# Side-chain swaps in a minibinder against glutamyl-tRNA amidotransferase

The target is a bacterial glutamyl-tRNA amidotransferase, possibly a single domain of it.

Target sequence: MNDRVPLVGRIQQDLTAAMKARDADRTSALRMAKAALVNREIEKKGPLDDAETARVLQGLVRQREDSVFQFRKANRPELVQKEEKEIALLKSYLPAEASAADIDAAVERAVAETGASSPRDMGKAMKAAMAVLEAQGKPADGRKLSDAMRKRLGA

Starting binder sequence: MTPKEIYEAYKPKFKESFREEKKKGVEDADAVRQKVMAGFGFDLGLYVKLRSSLVKLLAEVLME

A model of the two together, with the target as the first chain:
């Protein structure tokens, strides 16, 4: 992801490119994403930063996951497939989750920074590890991070 | 009117329109939902806000 281009701007650029390429499915999905962003800008009464934009896109992904469920109930796999393609497109703008290696590295750094040595230090160690991953823009599953820290500290 | 109030007020009309579209065959559900919304004069911004409700409603019609 290019750190110098706002996510909203990248979405607009990709919409323009999809229109020029006559990619109807991509154009439709990105037009919907832009409309959701415009709605949020109006509600906020100002421009969105990247974190706010990502939250809007995450909401759109969740809505489409609900749509997959509904169309599976209706036995319409072709409609499910269209929703799944849109999910994949929207997720391409969202940061990747922290890998197991990223989590392990954050745990080690948090232990080193806090001096944590036992399960009673779990709270301060977890706070530090979350801060490390947040600074890297790599959200982690809270259960996976907790499990890794607990194993590291002997809980 | 809030988007929720608009949805509830128009829900029977949306459902009737979806039944008409079902008779023609639904190949692109998003296009059908947008067409129905536009037919009542509602813009894309409102469609985005109502999409989850309209997905459920269209799915219900398709299962009839």
């Amino acid at each position: 992801m290019n750190d110098r281009v706002p996510l909203v701007g990248r979405i607009q650029q990709d919409l323009t490119a999809a229109m020029k390429a006559r990619d109807a499915d991509r154009t439709s999905a990105l037009r919907m994403a832009k409309a959701a962003l415009v709605n949020r800008e109006i509600e906020k009464k100002g421009p969105l930063d990247d974190a706010e934009t990502a939250r809007v896109l995450q909401g759109l992904v969740r809505q489409r996951e609900d749509s997959v469920f509904q169309f599976r109930k209706a036995n319409r796999p072709e409609l499910v497939q269209k929703e799944e393609k849109e999910i994949a497109l929207l997720k391409s703008y969202l940061p990747a989750e922290a890998s197991a290696a990223d989590i392990d590295a954050a745990v080690e750094r948090a232990v080193a920074e806090t001096g944590a040595s036992s399960p009673r230090d779990m709270g301060k160690a977890m706070k530090a590890a979350m801060a490390v991953l947040e600074a890297q823009g790599k959200p982690a599953d809270g259960r996976k991070l907790s499990d890794a820290m607990r194993k590291r500290l002997g809980a | 009117m809030t988007p929720k109030e608009i949805y509830e007020a128009y829900k029977p009309k949306f459902k009737e329109s979806f039944r008409e579209e079902k008779k023609k065959g639904v190949e692109d559900a998003d296009a059908v939902r947008q067409k129905v919304m536009a037919g009542f004069g509602f813009d894309l911004g409102l469609y985005v806000k109502l999409r989850s409700s309209l997905v459920k409603l269209l799915a219900e019609v398709l299962m009839e």

Every structure here, and the effect of every swap, is inferred from computation rather than measured.

1. The first mutant pairs A59S with L62V in the binder's third helix, and it is computed to be unfavorable. Binder A59 rests against target Q70 and F71, and binder L62 also lies against F71. Serine trades its packing for a hydrogen bond to Q70, while the shorter valine only grazes target R76. Both positions thus let go of the aromatic ring, which probably costs more than one polar contact repays. The starting design remains the incumbent, the best design so far, on which each mutant is built and against which it is judged.

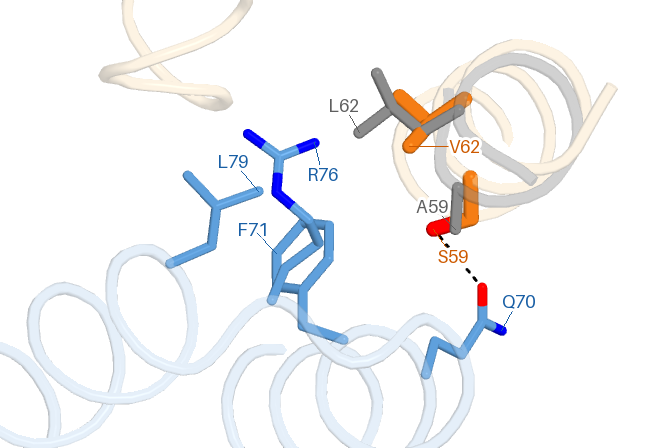
The A59S and L62V swaps, with old side chains in gray, new ones in orange, and target Q70, F71, R76 and L79 in blue. Only one of the repeated predictions is pictured each time, with dashes for its possible hydrogen bonds; the text counts only contacts that most of the models share.

2. For Q34E, in the binder's second helix, the predicted effect is positive. The glutamine only brushes target S28 and M32, whereas glutamate forms a salt bridge with target R31. The two side chains are nearly the same size, so the added negative charge is the likely source of the gain. Binder D30 also settles against target M32, though it comes close to the like charge of target E83. Q34E is carried forward.

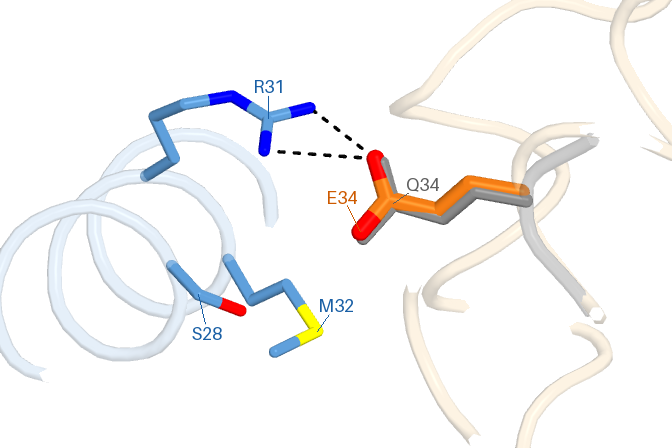
Q34E beside target S28, R31 and M32.

3. With V48T in the third helix, the mutant is expected to be a weaker binder. Valine sits against the nonpolar side chains of target M32 and A36. Threonine has a similar shape, with a hydroxyl in place of one methyl group. It keeps M32 and makes a hydrogen bond to target N39, but loses A36. This patch appears to value nonpolar packing above an extra hydrogen bond, and V48 stays.

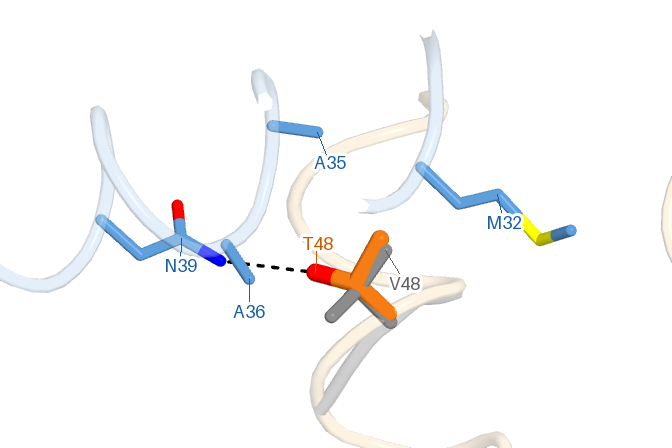
V48T with target M32, A35, A36 and N39.

4. Combining E34K in the second helix with V55R in the third is computed to be strongly unfavorable. In the incumbent, E34 pairs with target R31, and V55 nestles against target S67 and Q70. The mutant cannot be placed reliably on the target, so its contacts are unknown. Plausibly, lysine turns an attraction to R31 into repulsion, while arginine brings bulk and charge to a spot suited to a small side chain. The blame cannot be divided, and both swaps are dropped.

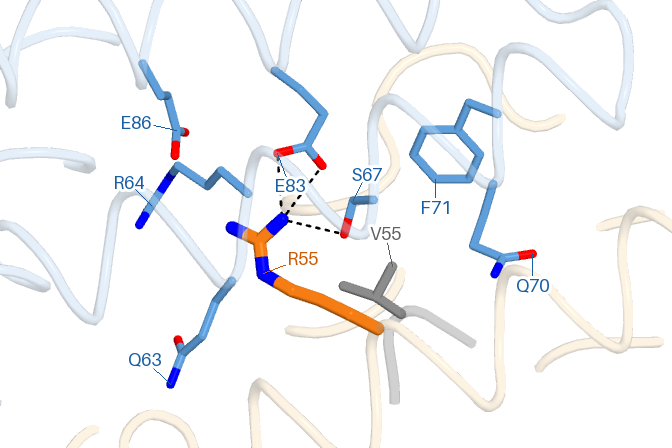
V55R among target residues including R64, S67, Q70 and F71.

5. R51E and V55M, both in the third helix, together have a negative predicted effect. Binder R51 lies against target R64 despite their shared charge, and it also forms a hydrogen bond to target S67 and a salt bridge with target E83. Glutamate bridges to R64 but gives up both of those links. Methionine keeps S67 and exchanges target Q70 for R64. Relieving one repulsion may not be worth dismantling the surrounding network, although the methionine could also be responsible. The incumbent stands.

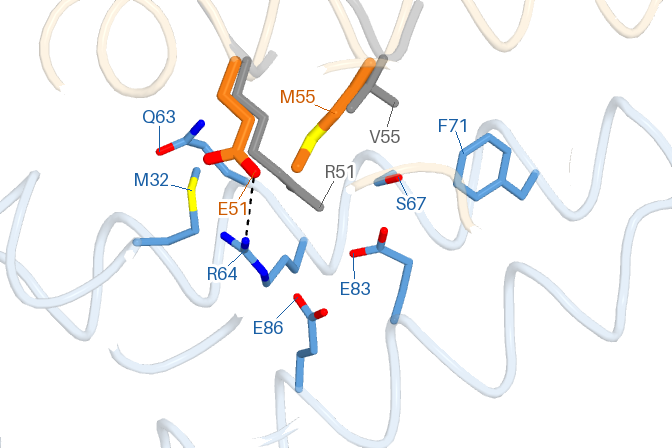
R51E and V55M near target R64, S67, F71 and E83.

6. A mutant carrying R51G and L62E in the third helix is expected to be a much weaker binder. No dependable model of the complex emerges, so only the old contacts offer clues. Glycine removes the side chain that reaches target R64, S67 and E83, and it also tends to destabilize helices. Glutamate puts a charge where leucine meets the ring of target F71. Either could be damaging, and neither is kept.

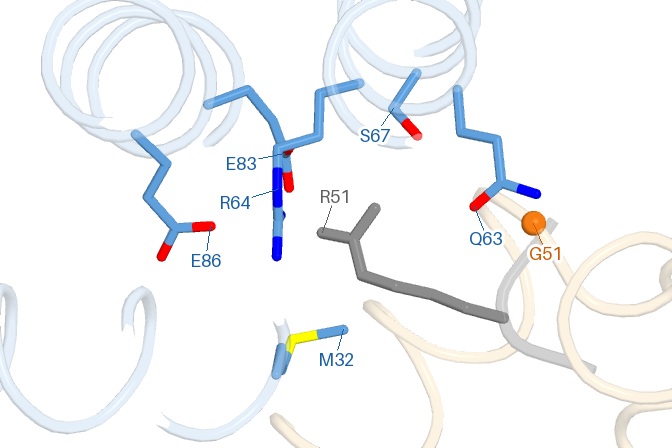
R51G with target R64, S67, E83 and E86 among its neighbors.

7. The third-helix swaps S52T and V55Y are computed to be unfavorable. Threonine turns a glancing contact with target Q63 into a hydrogen bond. The much larger tyrosine leans on target Q63 and R64, leaving valine's seat on S67 and Q70. Meanwhile, binder R51 loses its links to target S67 and E83. Position 55 is one helical turn from R51, so the ring may be crowding the arginine, though its effect is not isolated. Both swaps are discarded.

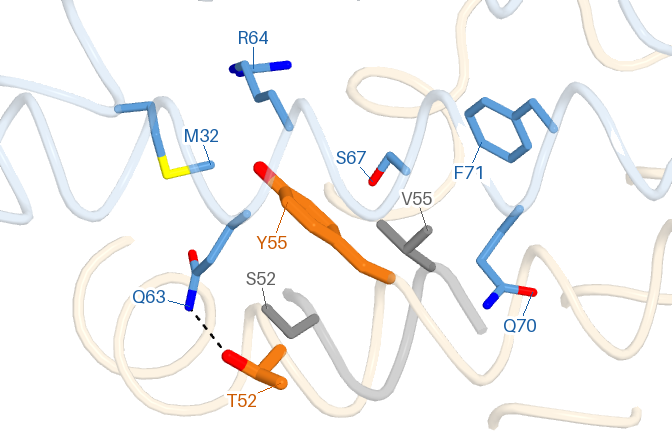
V55Y and S52T alongside target Q63, R64, S67 and Q70.

8. T2D, in the loop at the binder's N-terminus, comes with G39K in the second helix, and the predicted effect is neutral. Neither position holds a consistent contact with the target before or after the swap. The new charges presumably have no partner across the interface to attract or repel, and the incumbent is unchanged.

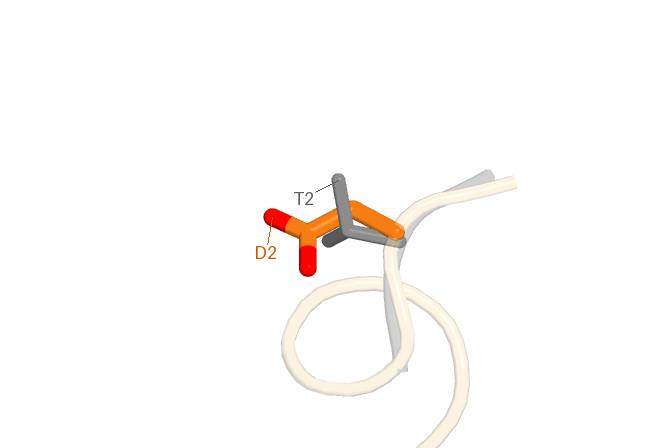
T2D, with no target residue near enough to draw.

9. In the first helix, A9K and K15R are computed to make little difference. Old and new side chains alike lack any lasting contact with the target. Elsewhere, binder K56 stops packing against target Q70 without evident cost, which suggests that this contact contributes little. Neither swap is adopted.

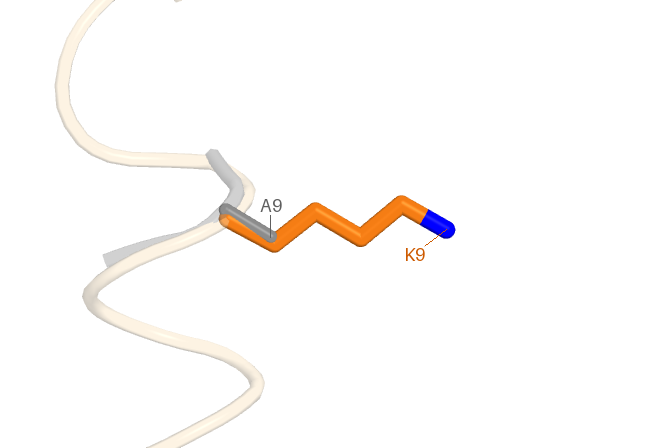
A9K, with no target residue within drawing range.

10. With Y7F in the first helix and F40R in the second, the mutant is expected to be a stronger binder. Neither position steadily touches the target in either form, so direct contacts do not explain the result. The one addition is a salt bridge from binder R51 to target E86. A subtle shift in how the binder's helices sit is possible, but neither swap can be credited alone. Both enter the incumbent alongside Q34E.

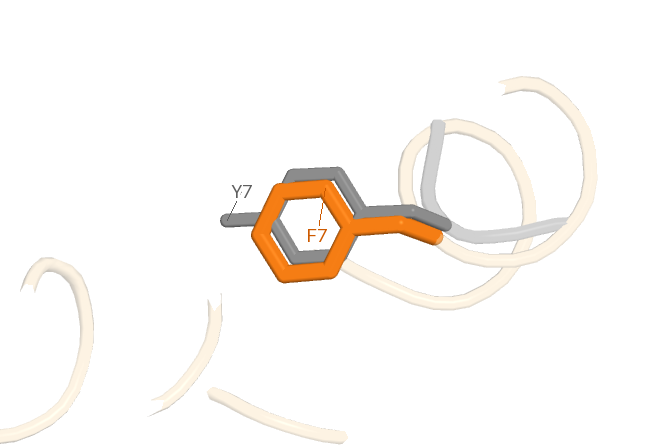
Y7F, with the target too distant to appear.

11. For L44Q and K56Q in the third helix, the predicted effect is negative. Leucine lies against target R31 and A35, while glutamine keeps only A35. The salt bridge from binder E34 to R31 also disappears, as do the contacts of binder D30 with target M32 and binder R51 with target E86. Position 56 merely skims target Q70 either way. A polar group at 44 may therefore be unsettling its neighborhood, although K56Q cannot be cleared. The incumbent keeps L44 and K56.

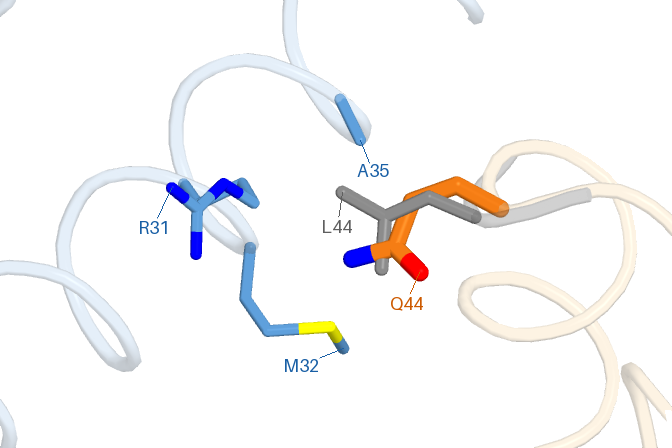
L44Q next to target R31, M32 and A35.

12. A29S and R33M, both in the second helix, are computed to be favorable. Serine preserves alanine's packing against target F71 and L79. Methionine gives up arginine's salt bridge with target E83 and finds no stable contact of its own. Around them, binder L58 comes to rest on target F71 and binder D28 on target K82, while binder R51 loses target E86 and nears the like charge of K82. The added packing may outweigh the lost charge pairs, though the two swaps are not tested separately. This mutant becomes the incumbent.

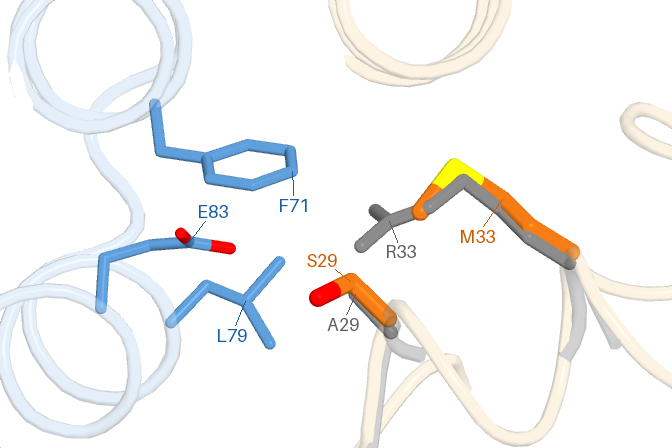
A29S and R33M with target F71, L79 and E83.

13. V26E, in the loop before the second helix, is expected to bind about as well as the incumbent. Valine engages target R76 through a backbone hydrogen bond. Glutamate forms a salt bridge with R76 instead, but also approaches the negative charge of target E78, and binder R51 no longer packs against target R64. Gains and losses seem to cancel, so V26 is retained.

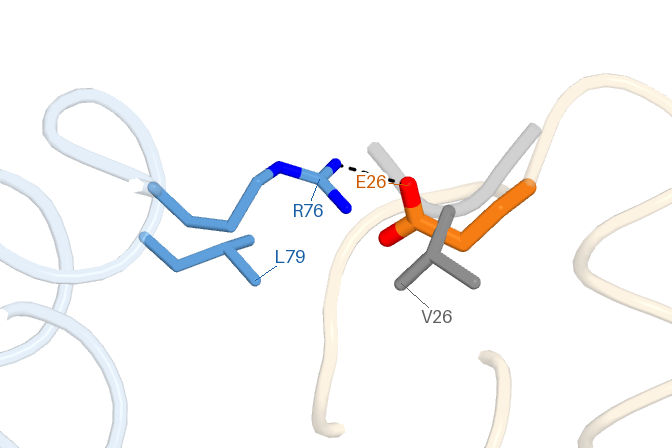
V26E near target R76 and L79.

14. When E34D in the second helix joins L58S in the third, the predicted effect is strongly negative. Aspartate, one carbon shorter than glutamate, makes no bridge to target R31, and serine scarcely reaches target F71, where leucine had packed. The binder's loop also changes its grip: V26 loses target R76 and D28 loses target K82. A few new contacts, including binder E27 on target L79, do not compensate. Such widespread changes suggest that the binder has shifted on the target. Both swaps are rejected.

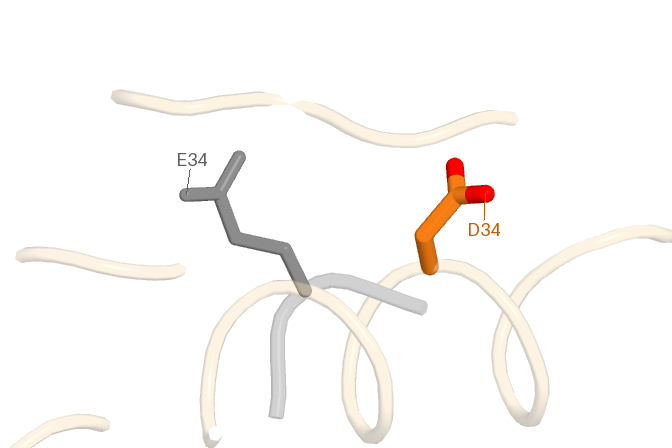
E34D, with the old binder overlaid on the new pose and no target residue close enough to draw.

15. On its own, E34Y in the second helix is computed to be neutral. Tyrosine loses the salt bridge with target R31 and holds no steady contact, and binder Y47 slips off target M32. The contacts do not explain why this costs so little. Despite the earlier gain from Q34E, the bridge seems dispensable in this incumbent, which casts suspicion on L58S in the previous mutant without proving the case. E34 stays.

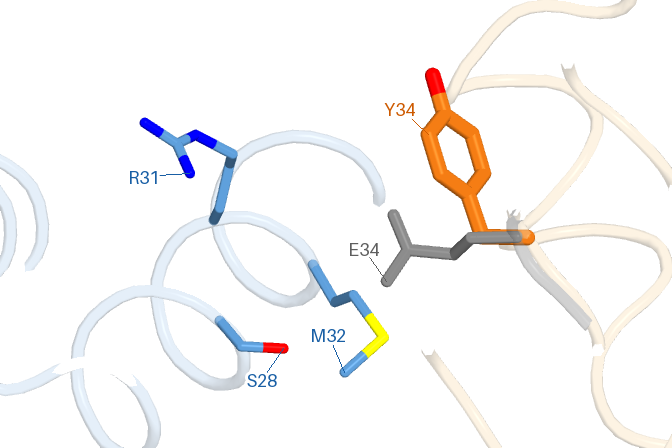
E34Y beside target S28, R31 and M32.

16. L44V in the third helix leaves predicted binding essentially unchanged. The smaller valine keeps target A35 but no longer reaches target R31. Glutamine loses that same contact in mutant 11, so this loss alone is unlikely to explain that setback. Staying nonpolar may matter more here than length. The incumbent retains L44.

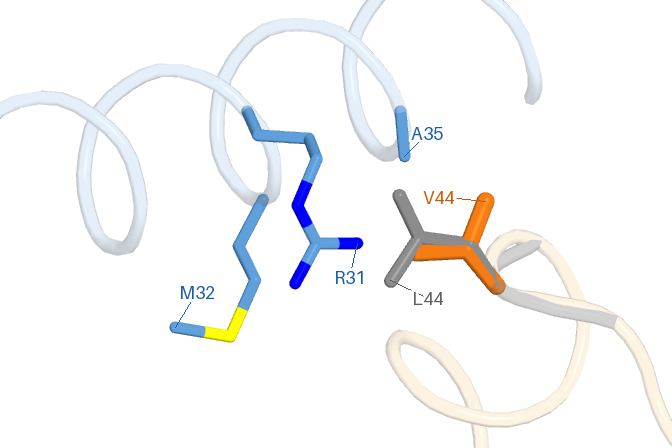
L44V with target R31, M32 and A35.

The best design overall is mutant 12, which carries Y7F, A29S, R33M, Q34E and F40R. Its interface is modelled with confidence, and it is expected to be a much stronger binder than the starting design.

Final binder sequence: MTPKEIFEAYKPKFKESFREEKKKGVEDSDAVMEKVMAGRGFDLGLYVKLRSSLVKLLAEVLME

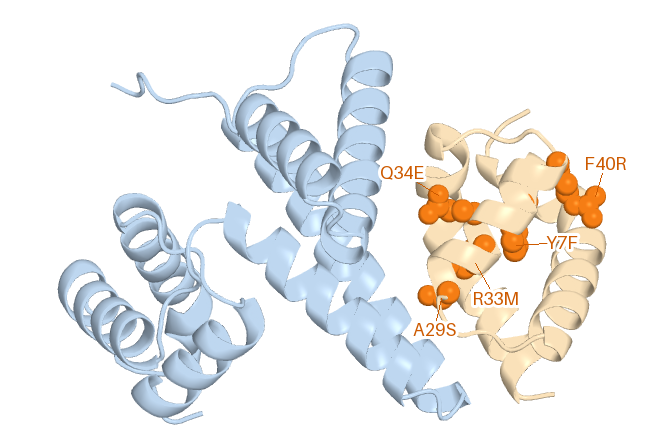
The whole final complex, with the target in pale blue, the binder in pale orange, and side chains that differ from the start as orange spheres.

Against this target, the predictions favor a binder whose third helix covers two patches with mostly nonpolar side chains. Binder V55, L58, A59 and L62 surround target F71, joined by a small residue at 29, while binder M63 lies on target K73 and A74. Binder L44, Y47 and V48 cover the patch formed by target M32, A35 and A36. Valine is preferred to threonine at 48, and either leucine or valine serves at 44.

Among the polar contacts, the predictions favor keeping binder R51, which reaches target S67 and E83. The best design also links its loop to the target, V26 to R76 and D28 to K82. Glutamate at binder position 34 improves on glutamine, yet its salt bridge later proves expendable, as does the one from binder R33.

The changes to avoid, going mostly by paired swaps, are smaller or more polar residues at 58 and 62, serine at 59, large side chains at 55, the loss of R51 and possibly a positive charge at 34. A new hydrogen bond or salt bridge gives no predicted gain in these mutants when it replaces existing packing.